Designing a minibinder against a MerR family copper efflux regulator

The target is a bacterial copper efflux regulator of the MerR family of transcriptional regulators, and the sequence used may cover only one domain. The starting design is a 70-residue helical minibinder that has no well-defined position on it. All structures here are computer models, and every effect on binding is predicted from them rather than measured.

Target sequence: MTYFTIGKLSRALGIRPDTIRYYERNGLLPPPARSSAGYRTYGDADLERVRFIRKGQQLGFTLREIGSLLDLRASDTATTADVLAITESKINEATTRIDDLTRIKTALSALSAQCSIDIPIADCPILAHLASIPRGSPPGDGDPHAARAVKASI

Starting design: GPPGYTLAEYIEDIIQFVAEWISEEYVEKLKEVLAKVKTKEEAFNATLNFLEKNGLLSPELRSDFIKFFQ

Each round mutates the working design, meaning the best binder so far, and compares the variant with it.

Round 1. Taken on its own, Q70R appears to be binding-neutral in the prediction. Position 70 is the binder's C-terminal residue and lies in a loop. Gln70 has no dependable contacts, since the starting design cannot be placed, while Arg70 makes a backbone hydrogen bond to target Arg16. That bond brings no overall gain, and Gln70 stays.

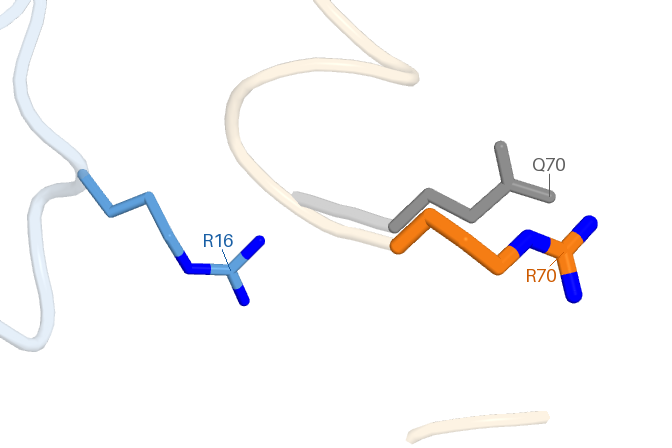
Q70R beside target Arg16, with the old side chain in gray, the new one in orange and target residues in blue. Dashes in these pictures mark polar contacts in a single prediction; a bond that most other predictions lack is treated as absent in the text.

Round 2. The mutation under evaluation is E12M, and the resulting binder is predicted to be looser than the working design. It replaces an acid in the binder's helix 1 with a flexible, nonpolar side chain. Neither version settles on the target, so no contact explains the decline. Glu12 is kept.

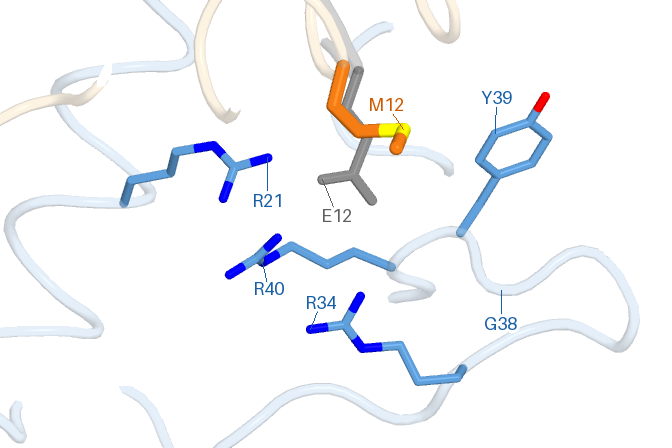
E12M with target Arg21, Arg34, Gly38, Tyr39 and Arg40.

Round 3. For E20Y, predicted affinity declines from that of the working design. Another acid in helix 1 is removed, this time for a bulky aromatic ring. Again neither version has a reliable placement, which leaves the cause open. The starting design remains the working design.

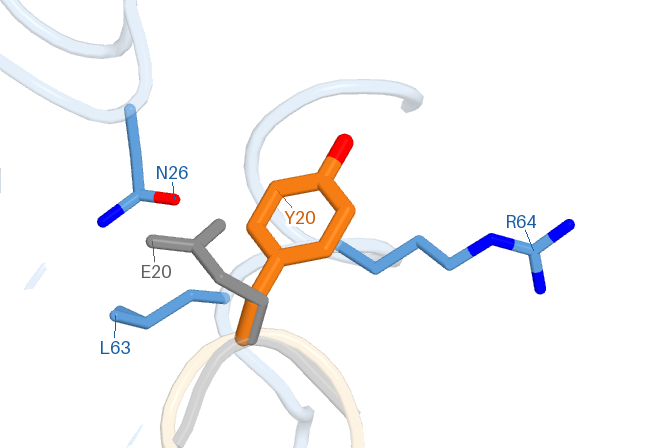
E20Y with target Asn26, Leu63 and Arg64, the old binder laid onto the new pose.

Round 4. By itself, Q16V is predicted to favor binding. With Gln16 in helix 1 the binder has no settled position; with Val16 it docks, and the valine rests against target Thr5 and Tyr39. A compact nonpolar side chain plausibly suits the threonine methyl group and the tyrosine ring better than a long amide, which gives up water contacts when buried. Q16V enters the working design.

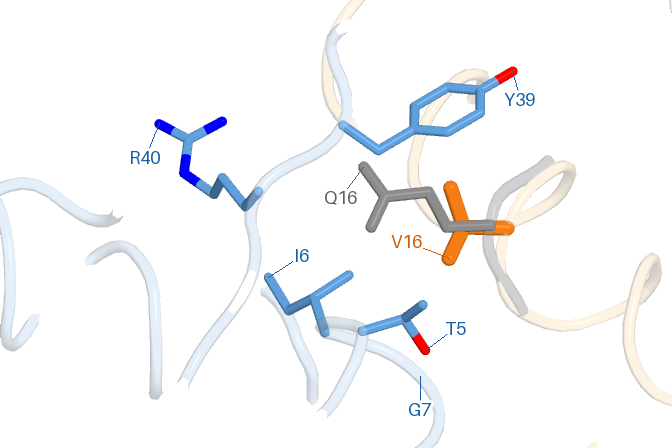
Q16V with target Thr5, Ile6, Gly7, Tyr39 and Arg40.

Round 5. E20D and W21F are evaluated together, and the resulting binder is predicted to be far tighter than the working design. Both lie in helix 1. Binder Glu20 lies against target Lys8 and forms a salt bridge with target Arg11, whereas the shorter Asp20 packs against both and pairs with both charges. Binder Trp21 only grazes target Arg11, while the smaller Phe21 packs against it. Better charge pairing and a closer-fitting ring could each contribute, but the credit cannot be divided. Both mutations are carried forward.

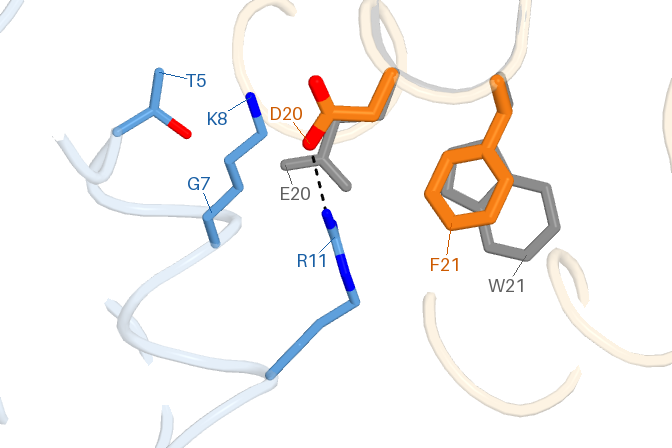
E20D and W21F with target Thr5, Gly7, Lys8 and Arg11.

Round 6. With D13L and K67T together, predicted affinity falls far below that of the working design. Binder Asp13, in helix 1, sits against target Ile6 and Pro17 and forms a salt bridge with target Arg21. Binder Lys67, in helix 4, only brushes target Gly14 and Arg16. The double mutant has no reliable placement. Losing the Asp13 charge is the more obvious suspect, though this pair cannot separate the two effects. Neither mutation is kept.

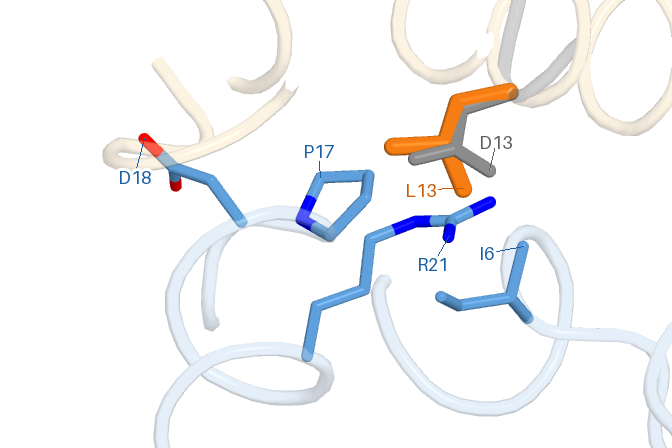
D13L with target Ile6, Pro17, Asp18 and Arg21, the variant laid onto the earlier design's pose.

Round 7. On its own, F68R appears to disfavor binding strongly in the model. Binder Phe68, in helix 4, covers target Ser10, Arg11, Gly14 and Ile15; with Arg68 the binder no longer docks in a defined way. Glycine has no side chain, so it leaves room for a ring to lie close to the target backbone. Arginine probably forfeits this fit, and it also brings positive charge to a basic surface. Phe68 stays.

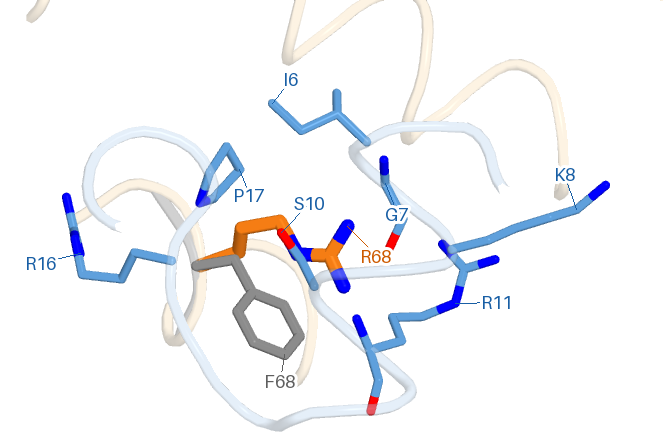
F68R with target Ile6, Gly7, Lys8, Ser10, Arg11, Arg16 and Pro17, the variant laid onto the earlier design's pose.

Round 8. The next mutation is F69M, and the resulting binder is expected to be much looser than the working design. Binder Phe69, also in helix 4, rests on target Pro17, and the Met69 variant cannot be placed with confidence. Aromatic rings stack well against proline, and a flexible methionine may be a poor substitute despite being hydrophobic. The ring could also support the binder's own fold. Phe69 is retained.

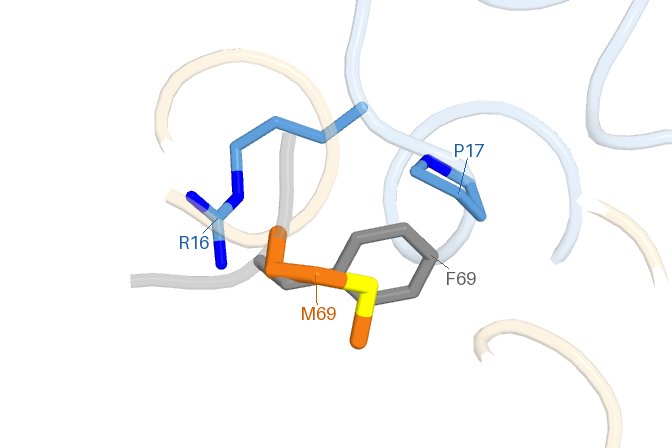
F69M with target Arg16 and Pro17, the variant laid onto the earlier design's pose.

Round 9. For K31L, predicted affinity shows no real departure from the working design. Binder Lys31, in helix 2, makes only glancing contact with target Tyr39, and Leu31 makes no consistent contact with the target. The position seems too peripheral for this change to matter. Lys31 stays.

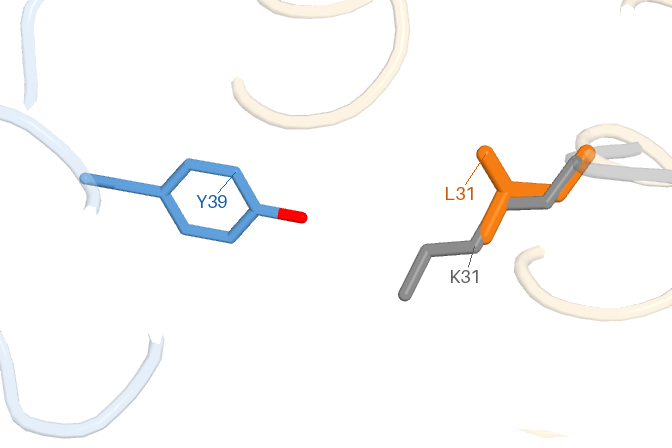
K31L beside target Tyr39.

Round 10. Taken alone, E12Y is predicted to disfavor binding. In the docked working design, binder Glu12 forms a salt bridge with target Arg21 and lies against target Tyr39. Tyr12 keeps the packing but cannot make the salt bridge. The lost charge pair is the likely cost, and would fit the earlier decline with methionine, although that design had no defined placement. The mutation is dropped.

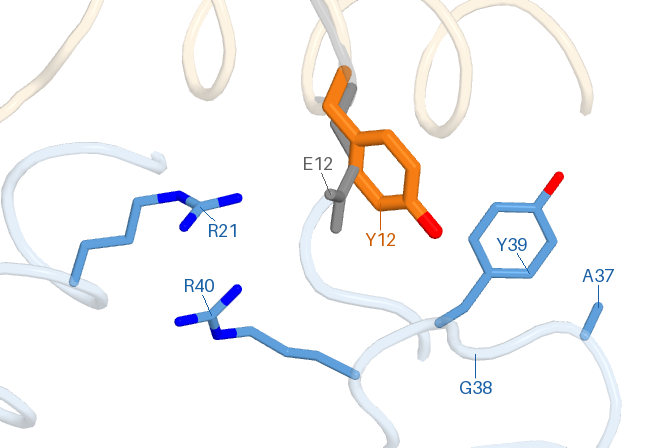
E12Y with target Arg21, Ala37, Gly38, Tyr39 and Arg40.

Round 11. Here the mutation is E12D, and the resulting binder is modelled as far looser than the working design. Aspartate keeps the charge but is one methylene shorter, and the variant loses its defined position. Glutamate's length probably lets it both reach target Arg21 and lean on target Tyr39. Methionine and tyrosine offer length without charge, aspartate offers charge without length, and none matches it. Glu12 remains.

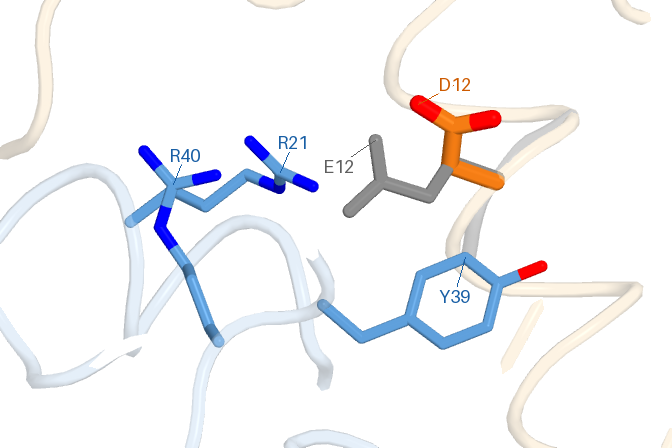
E12D with target Arg21, Tyr39 and Arg40, the variant laid onto the earlier design's pose.

Round 12. With F68D, predicted affinity drops steeply from that of the working design. The binder's ring over target Ser10, Arg11, Gly14 and Ile15 gives way to a small acid, and no dependable docking remains. An acid might seem a natural partner for target Arg11, yet both charges now fare badly at this position. The shared loss is most likely the broad nonpolar face of Phe68, which is kept.

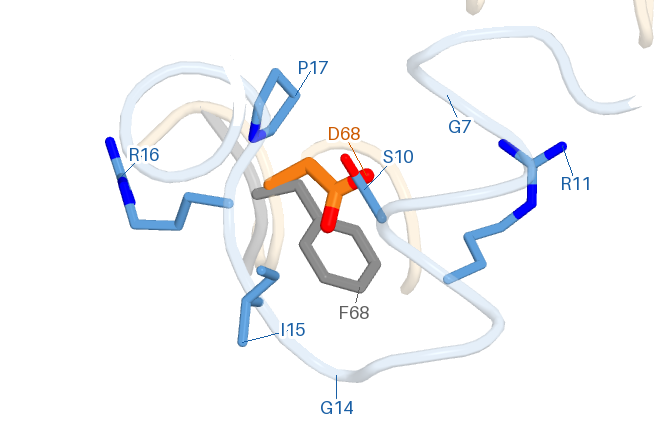
F68D with target Gly7, Ser10, Arg11, Gly14, Ile15, Arg16 and Pro17.

Round 13. As a single change, P2Y appears to favor binding in the prediction. Binder Pro2, in the N-terminal loop, touches only target Tyr22. Tyr2 spreads across target Asp18, Arg21, Tyr22 and Arg25, and binder Gly1 gains a backbone hydrogen bond to target Asp18. A tyrosine ring can lie against both arginines and other rings, so the wider contact plausibly explains the gain. Removing proline may also free the backbone to adjust. P2Y joins the working design.

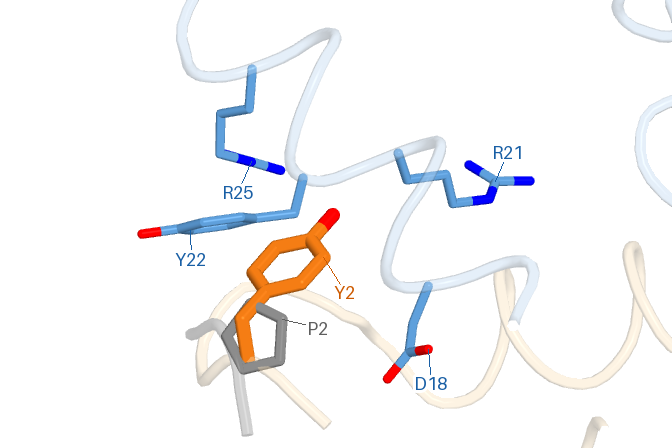
P2Y with target Asp18, Arg21, Tyr22 and Arg25.

Round 14. T47V and Q70R are evaluated together, and the resulting binder is predicted to be about as tight as the working design. Binder position 47, in helix 3, has no lasting target contact as either threonine or valine. Gln70 and Arg70 make the same backbone hydrogen bond to target Arg16. The interface seems little changed, and neither mutation is adopted.

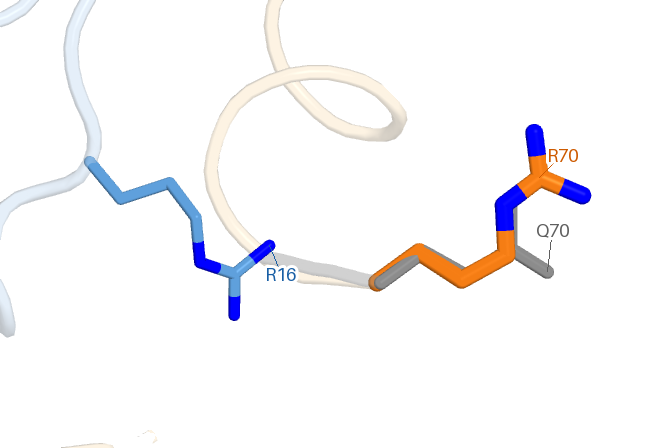
Q70R beside target Arg16.

Round 15. For D13L combined with D20W, predicted affinity shows a large decline from the working design. Binder Asp13 pairs with target Arg21 and packs against target Ile6 and Pro17. Binder Asp20, in the current model, lies against target Lys8 and forms a salt bridge with it. With leucine and tryptophan in their places, the binder has no clear position. Removing two acids from a basic surface is a plausible cause, but neither effect is isolated. Both aspartates stay.

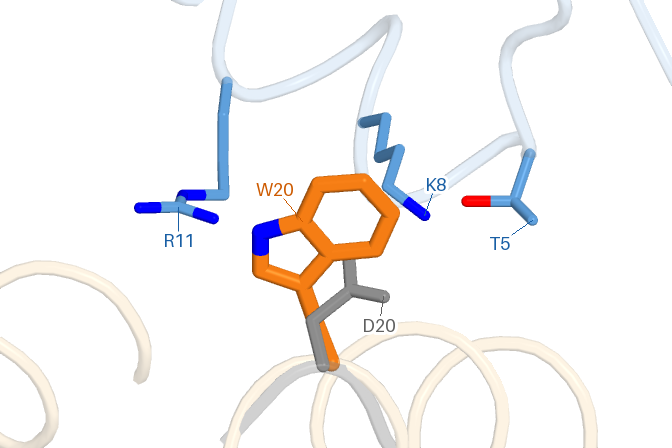
D20W with target Thr5, Lys8 and Arg11, the variant laid onto the earlier design's pose.

Round 16. Taken on its own in the present working design, Q70R appears binding-neutral in the model. The backbone hydrogen bond to target Arg16 persists with either side chain. Elsewhere, target Arg11 changes partners, gaining a salt bridge with binder Asp20 and losing those with binder Glu60 and Asp64. These shifts may roughly offset each other. Gln70 is retained.

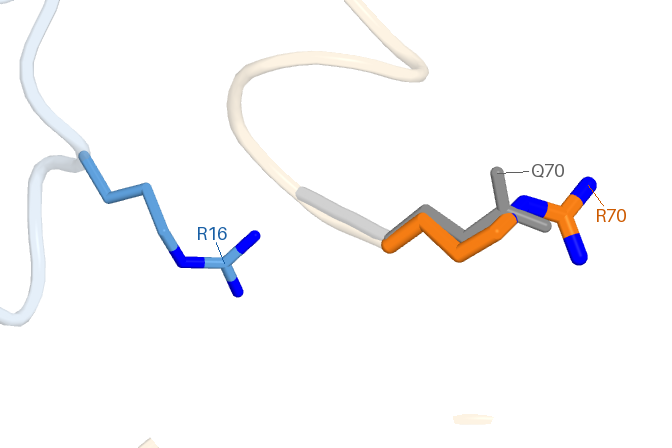
Q70R next to target Arg16.

Round 17. The mutation under evaluation is D13H, and the resulting binder is predicted to be much looser than the working design. Histidine is bulkier than aspartate and lacks its negative charge. The variant has no reliable placement to preserve the salt bridge with target Arg21 or the packing against target Ile6 and Pro17. This single change shows that binder position 13 is sensitive by itself, and a need for a small acid would fit both leucine-containing variants too. Asp13 stays.

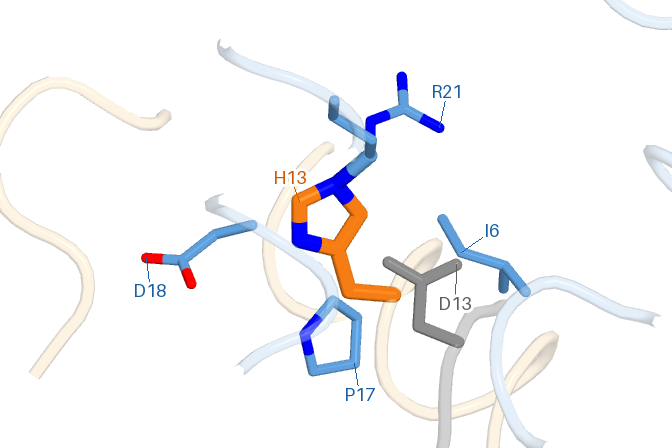
D13H with target Ile6, Pro17, Asp18 and Arg21.

The best design overall is the one from round 13, carrying P2Y, Q16V, E20D and W21F. It has a confidently modelled interface and is predicted to bind far better than the start.

Final design: GYPGYTLAEYIEDIIVFVADFISEEYVEKLKEVLAKVKTKEEAFNATLNFLEKNGLLSPELRSDFIKFFQ

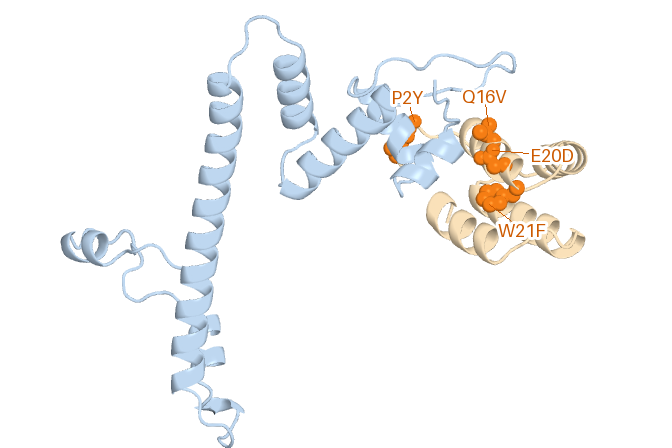
The whole final complex, with the target in pale blue, the binder in pale orange and the side chains that differ from the start as orange spheres.

The predictions favor a binder that meets this target's basic surface with well-placed acids. Target Arg21 pairs with binder Glu9, Glu12 and Asp13, target Lys8 with binder Asp20, and target Arg11 with binder Glu60 and Asp64. Length appears to matter along with charge: glutamate is preferred at position 12, and aspartate is the best residue tried at 13. Aspartate at 20 is favored together with Phe21. The roles of Glu9, Glu60 and Asp64 rest on modelled contacts alone.

Around these charges, the predictions favor a compact nonpolar residue at binder position 16, against target Thr5 and Tyr39, and aromatic rings at several places. Binder Tyr2 covers target Asp18, Arg21, Tyr22 and Arg25, with the untested Tyr5 alongside. Binder Phe21 and the untested Phe17 lie against target Arg11. Binder Phe68 covers the patch around target Gly14, and Phe69 rests on target Pro17.

The changes tried at binder positions 31, 47 and 70 make little predicted difference. What the predictions advise against is removing the acids of helix 1, shortening Glu12, putting either charge at position 68, or trading the ring at 69 for a flexible chain.